Side-chain mutations in a nanobody against a Cellvibrionales virulence factor domain-containing protein

The site on this virulence factor domain-containing protein from Cellvibrionales mixes aromatic and aliphatic side chains with charges of both signs, spread over helices, strands and a loop. A nanobody must cover the nonpolar surface without burying charged groups that lack partners. All structures and outcomes here come from structure prediction, and none is a laboratory measurement.

Target sequence: MQKIEVFWRDIPAQILVKSGRVRGKVLLTHRFQAAIDRAAMRAGKGSSDDYLQDWRRVTSTIEGEGSPQALAQQFADAVEAAYSDADIKQLVAAKGLRVASA

Starting nanobody: QVQLQESGGGLVQPGGSLRLSCTASESIHMIIRYGWYRQISGKERELVARILFVGNYADYSDSVKGRFTITRDNTKNTVYLQMNSLKRGDTAVYYCNADILAEGGIDEIWGQGTQVTVSS

This is the structural model for those sequences.
Amino acid sequence: MQKIEVFWRDIPAQILVKSGRVRGKVLLTHRFQAAIDRAAMRAGKGSSDDYLQDWRRVTSTIEGEGSPQALAQQFADAVEAAYSDADIKQLVAAKGLRVASA
Amino acid sequence: QVQLQESGGGLVQPGGSLRLSCTASESIHMIIRYGWYRQISGKERELVARILFVGNYADYSDSVKGRFTITRDNTKNTVYLQMNSLKRGDTAVYYCNADILAEGGIDEIWGQGTQVTVSS
Repeated sequence: MQKIEVFWRDIPAQILVKSGRVRGKVLLTHRFQAAIDRAAMRAGKGSSDDYLQDWRRVTSTIEGEGSPQALAQQFADAVEAAYSDADIKQLVAAKGLRVASA
Repeated sequence: QVQLQESGGGLVQPGGSLRLSCTASESIHMIIRYGWYRQISGKERELVARILFVGNYADYSDSVKGRFTITRDNTKNTVYLQMNSLKRGDTAVYYCNADILAEGGIDEIWGQGTQVTVSS
């Protein structure tokens, strides 16, 4: 079973889980979507072509029980819980790039 | 594979309005941008409008700014083109397209097109 995390730069956007032909997907809430807009604006992206270059996928193999949709929702809920509004504000100020704490 | 299905084309008088719709099939690949292009007879296919799947950023060609509006409804996997104040020069085949984030990078997917004819 695979988990696919979609980002614009380092800002999470979507979680997908697939098992064979069965899939689930969850779009993260509006605060993440607004953060992508604001970060891209700060980065000086002049067209939607420029924005496309910063989209990326991270794929991992996972083990779990339940439907792909239920798992996708669980992972999305975990991302929502892990990012405070302050964390998102910092991502926006950094133009969508995560600042290493070490 | 993502498939795109357009609807809403037809015949309209100058100054009239049409609304085009395009529905994307379910896919494992994320759509990251929708677009509308057109091909005027005897010319190259040209951009009309594009909108990001996430956020509100949209591009318009200069020839349609202020007359056409692109919108989307992500709960229906659907993109729309509202065309107002239509002119004879807007007569074309209109194509829906989408950029998808596939395993090998960004792929472009096209619909079959829908005819819009502006004539009296």

Residues are numbered sequentially along each chain, not by an antibody scheme. Mutations are always in the binder. Each candidate is made from and compared with the template, the best design so far.

The first candidate combines R50K, D99G and E103G. Binder R50 in CDR2 forms a salt bridge with target D49, while in CDR3, D99 lies against target L52 and E103 pairs with target K18. The complex is predicted to bind far less tightly than the template's. No reliable pose emerges, though disturbed charge pairs and a floppier, glycine-rich CDR3 are plausible causes.

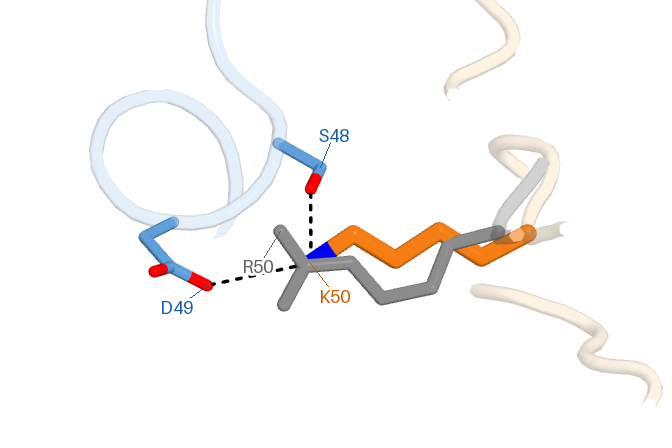
R50K near target S48 and D49, with the old side chain gray, the new one orange and target residues blue. Dashes in these pictures mark polar contacts in a single prediction; the text goes by what most predictions agree on, which may be fewer bonds.

H29E and M30E alter CDR1, where H29 grazes target R57 and M30 rests on target V6, Q14 and W55. Here the mutations keep predicted binding about steady, and the template stays. E29 pairs with target K18 and R23, and E30 with target R57, but binder E26 loses its salt bridge and L101 its backbone hydrogen bond. The basic strands appear to accept acids, with gains offset by losses.

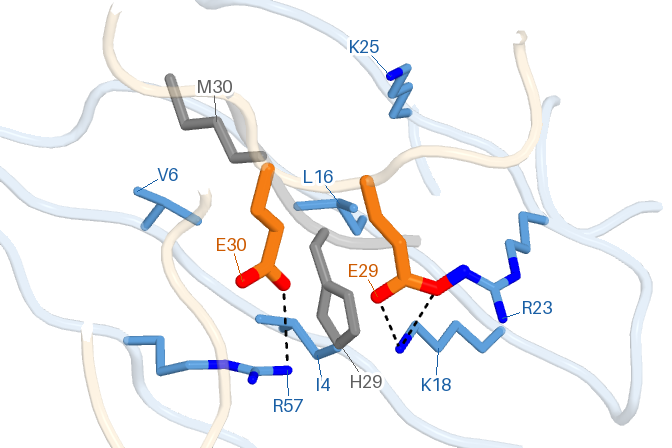
M30E and H29E near target L16, K18, R23 and R57.

Next come Y57N and A102D. Binder Y57 hydrogen-bonds to the backbone of target G46 and covers S47 and S48, while A102 only brushes target R57. The variant should bind about as well as the template, and is not kept. N57 merely grazes target D37, and D102 remains peripheral, so the tyrosine's loop contacts seem dispensable in this pose.

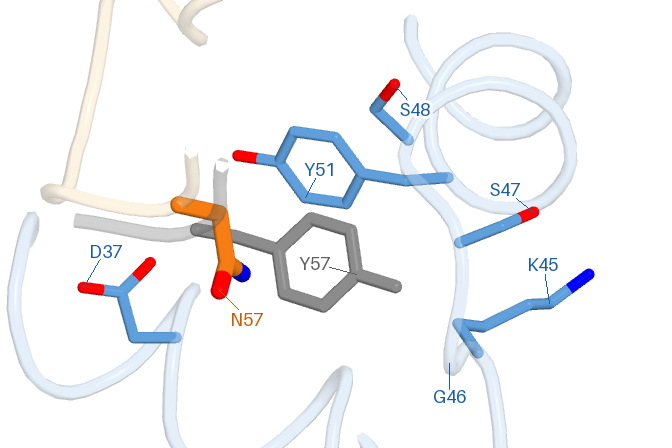
Y57N near target D37, G46, S47 and S48.

R50G and L101N change the partner of target D49 and a CDR3 leucine that lies on target W55, R56 and R57, with a backbone hydrogen bond to the last. If they were made, binding would probably be severely compromised. The binder cannot be placed with confidence, and the lost charge or the lost nonpolar cover could be responsible.

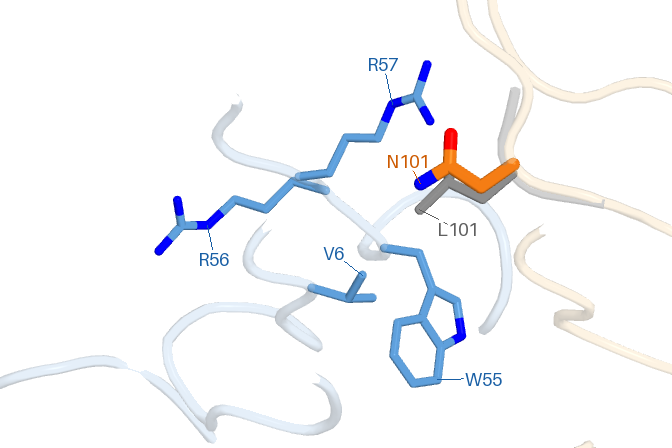
L101N near target V6, W55, R56 and R57.

I28G and R33I both fall in CDR1. I28 contacts target R23, and R33 hydrogen-bonds to target S48, pairs with D49 and leans on L52. In the modelled complex, this variant binds less favorably than the template. G28 hardly reaches the target, and I33 sits against target Y51 and L52. The new packing apparently does not repay the lost polar bonds and the missing side chain at 28.

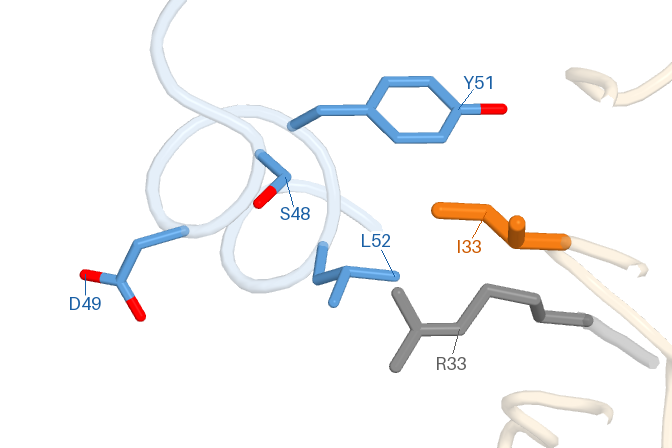
R33I near target S48, D49, Y51 and L52.

Another candidate carries I28T, R33D and A102G, replacing the contact with target R23, the arginine at target S48 and D49, and the light touch on target R57. Once these are in the sequence, affinity is expected to be much lower. The pose is uncertain, but an aspartate facing target D49 would plausibly be repelled.

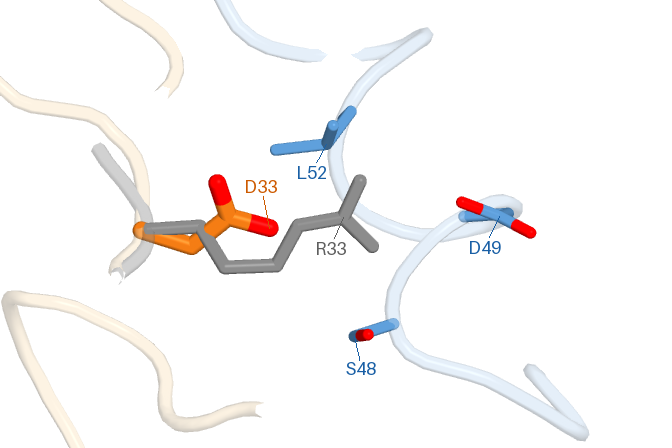
R33D, laid onto the earlier design's pose, near target S48, D49 and L52.

E26Q, I32F and R50H affect the salt bridges to target K25 and D49 and an isoleucine resting on target L52 and W55. The resulting complex is predicted to be far weaker than the template's. With no dependable pose, crowding by phenylalanine and loss of charge remain competing explanations.

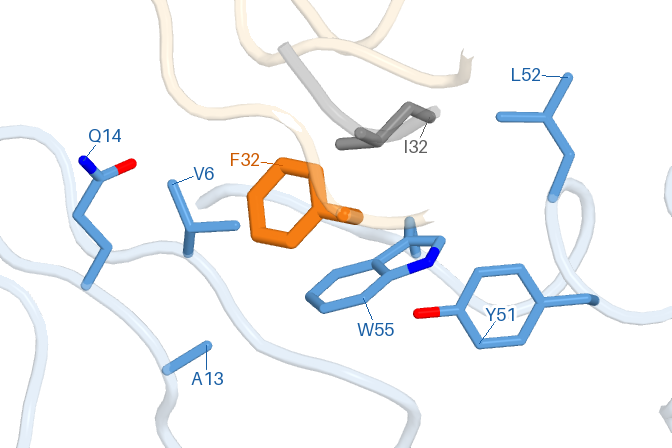
I32F near target Y51, L52 and W55.

E26S, V54I and L101D change the partner of target K25, a CDR2 valine touching target Q33, I36 and W55, and the leucine over target W55. Here computed binding drops sharply. No clear binding mode results, although a carboxylate would probably make a poor cover for tryptophan.

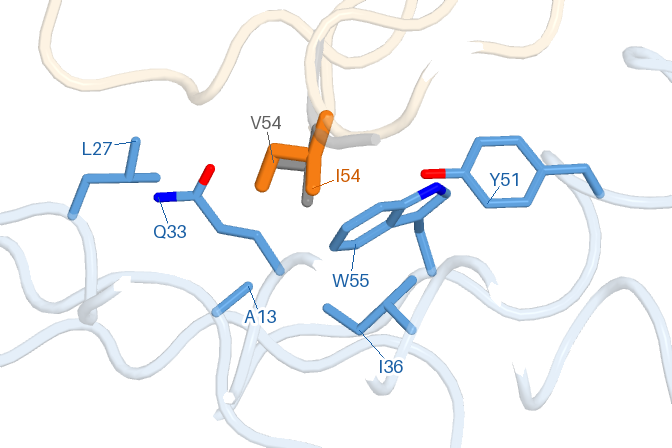
V54I near target Q33, I36 and W55.

I28V, R33H and L101N revisit the residues facing target R23, D49 and W55, respectively. This variant should bind less tightly than the template. Its placement is again unresolved. Every candidate with a polar residue at binder 101 has lost ground, which hints at a nonpolar preference, though none changes that position alone.

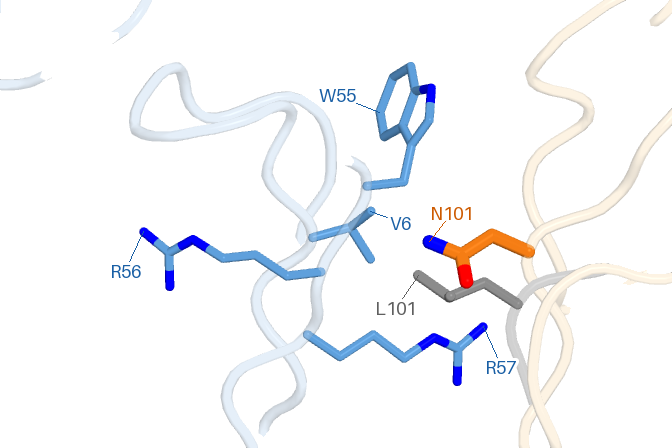
L101N near target V6, W55, R56 and R57.

S27D and R33H replace a serine that skims target K25 and the arginine bound to target S48 and D49. If they were made, binding would probably be little changed, so the template stands. D27 has no stable contact, and H33 only grazes the target. The pose shifts, letting the backbone of binder I32 bond to target Y51 and binder R50 to target S48, which may compensate for the arginine.

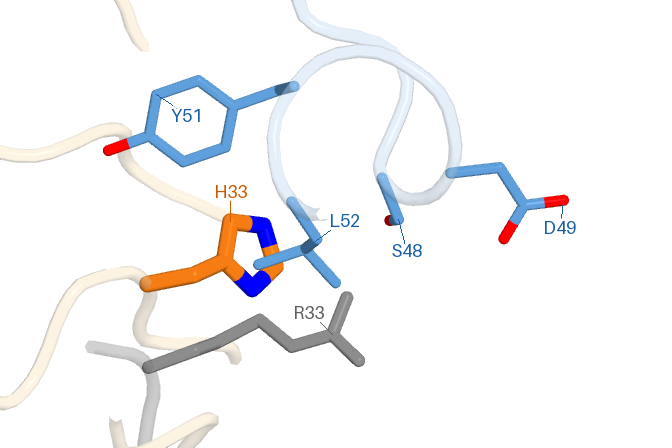
R33H near target S48, D49, Y51 and L52.

E26I and F53L replace the glutamate paired with target K25 and a CDR2 phenylalanine that scarcely meets target L27. In the modelled complex, the variant binds far more favorably, and it becomes the template. The binder repositions. I26 has no lasting contact, but L53 nestles against target Q33, I36 and W55, and its backbone hydrogen-bonds to target D37. Binder I32 and R33 engage target Y51, while M30 leaves target V6 and Q14. Leucine may let CDR2 seat against the helix, although neither mutation is tested alone.

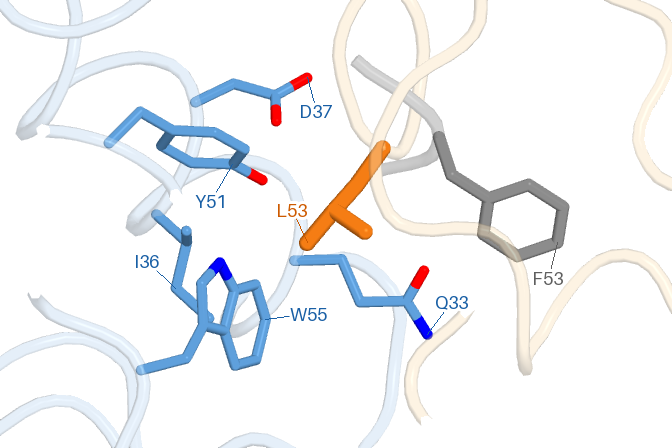
F53L, with the old binder laid onto the new pose, near target Q33, I36, D37 and W55.

L53I and D59E alter that leucine at target Q33, I36 and W55 and an aspartate lying against target S47. With both in the sequence, affinity is expected to be much lower. E59 gains hydrogen bonds to target S48, but I53 only brushes target W55, and the pose moves, restoring earlier CDR1 contacts at the expense of those with target Y51. Branching next to the backbone may prevent isoleucine from fitting as leucine does.

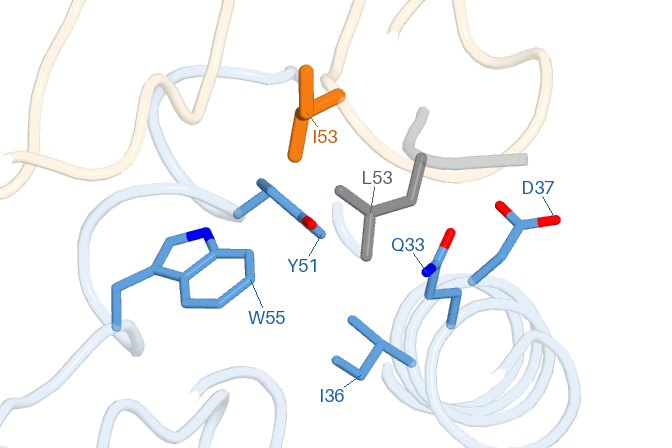
L53I near target Q33, I36, D37 and W55.

The next candidate has R33I, V54L and A102T. Binder R33 now bonds to the backbone of target G46 and S48, V54 contacts target H30, Q33 and A34 and bonds to D37, and the A102 backbone bonds to target R57. The complex is predicted to be much weaker than the template's. L54 and T102 retain those contacts, whereas I33 lies on target S48, Y51 and L52 without hydrogen bonding. Lost anchoring to the target loop is a likely contributor.

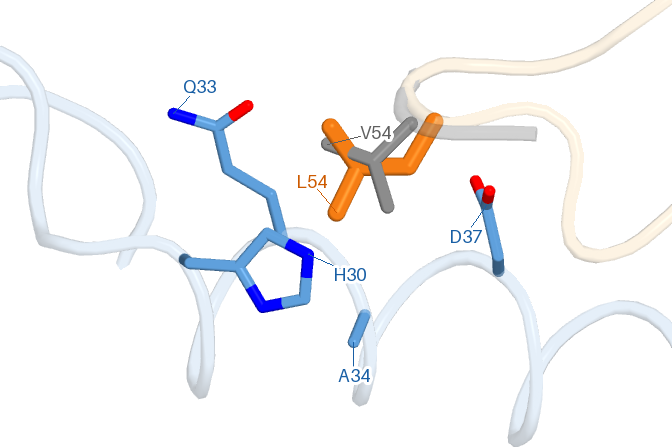
V54L near target H30, Q33, A34 and D37.

M30L, N56L and G104S follow. Binder M30 and G104 have no persistent contacts, while N56 lies on target A34 and D37, bonding to D37 through its backbone. Here the mutations raise predicted binding, and all three enter the template. L30 reaches target L27 and W55, L56 keeps the backbone bond and extends to target R38, and S104 grazes target R57. Added nonpolar contact from the leucines probably helps, though their shares cannot be separated.

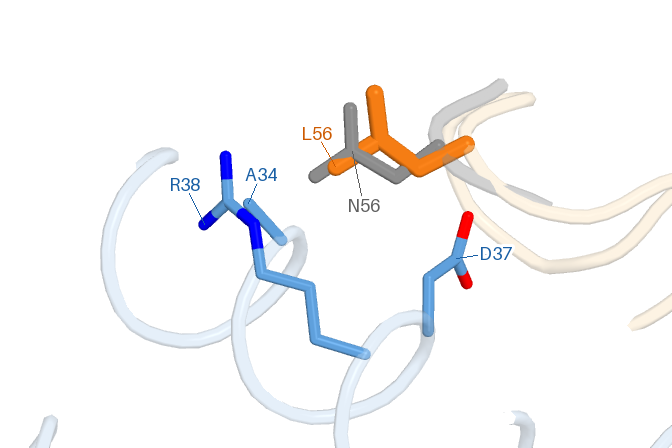
N56L near target A34, D37 and R38.

H29V, L53G and V54L change a histidine skimming target K25 and the CDR2 pair that lies along the helix around target Q33 and bonds to D37. This variant should bind far less tightly than the template. V29 stays marginal, G53 hardly touches target Y51, L54 keeps only target Q33, and both backbone bonds to D37 vanish. Since L54 preserved its contacts earlier, removing the side chain at 53 more likely unseats the loop.

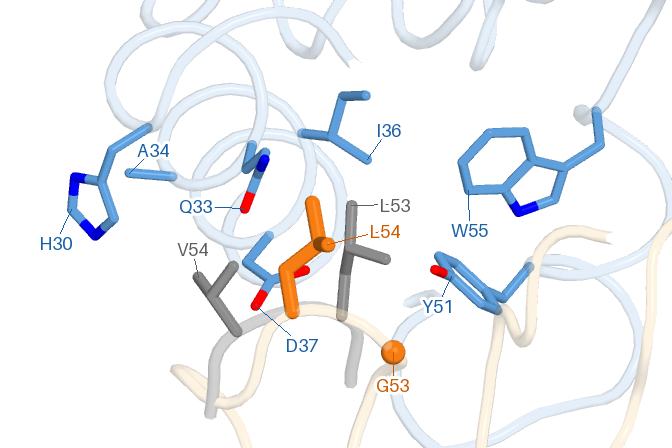
V54L and L53G near target H30, Q33, A34, I36 and D37.

I28P, R50W and Y57R affect a backbone bond to target K25, a hydrogen bond to the target S47 backbone, and a ring resting on target M41 and G46. If they were made, binding would probably be greatly impaired. No trustworthy pose is found. Proline lacks an amide hydrogen and tryptophan adds bulk, but the cause remains open.

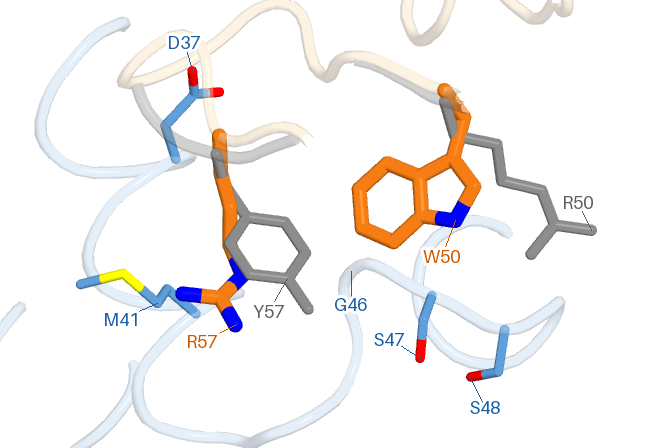
Y57R and R50W, laid onto the earlier design's pose, near target M41, G46 and S47.

L52K, L53W and L56F replace CDR2 leucines touching, respectively, target G46 and Y51, Q33 and I36, and A34, D37 and R38. In the modelled complex, the variant binds far less favorably than the template. K52 bonds to the target G46 backbone and W53 adds target L27 and W55, but F56 leaves target A34 and CDR1 loses its contacts with target L27 and Y51 through L30 and R33. Larger side chains may displace their neighbors, and the lysine may be costly to bury.

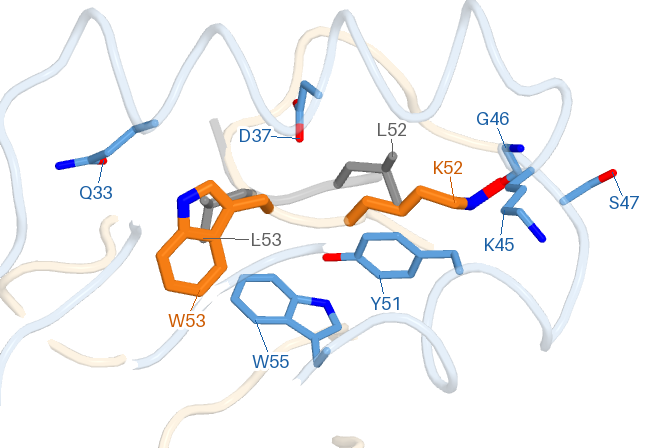
L53W and L52K near target Q33, D37, G46, Y51 and W55.

The best design carries E26I, M30L, F53L, N56L and G104S. It has a confidently modelled interface and is predicted to bind far better than the starting nanobody.

Final sequence: QVQLQESGGGLVQPGGSLRLSCTASISIHLIIRYGWYRQISGKERELVARILLVGLYADYSDSVKGRFTITRDNTKNTVYLQMNSLKRGDTAVYYCNADILAESGIDEIWGQGTQVTVSS

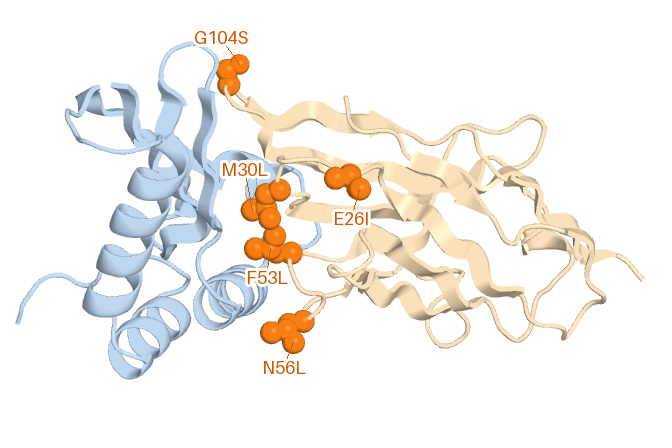
The final complex, with the target pale blue, the binder pale orange and side chains that differ from the start as orange spheres.

The predictions favor a CDR2 with medium-sized aliphatic side chains, L53, V54 and L56, laid along the target helix from H30 to R38, with the backbone of binder residues 53 to 56 hydrogen-bonded to target D37. Binder L30, I32, L101 and I106 supply nonpolar cover around target W55. Binder R33 and R50 offer hydrogen-bond donors to the target loop at S47 and S48, with R33 also pairing with target D49. In CDR3, E103 meets target K18 and R23, while the backbone binds target R57. The starting salt bridge to target K25 appears expendable.

The predictions disfavor glycine, isoleucine or tryptophan at binder 53, isoleucine or aspartate at 33, polar residues at 101, and replacement of R50. Because these mutations always arrive with others, each preference is an inference. Extra contacts alone are a poor guide when they come at the cost of the fit of neighboring residues.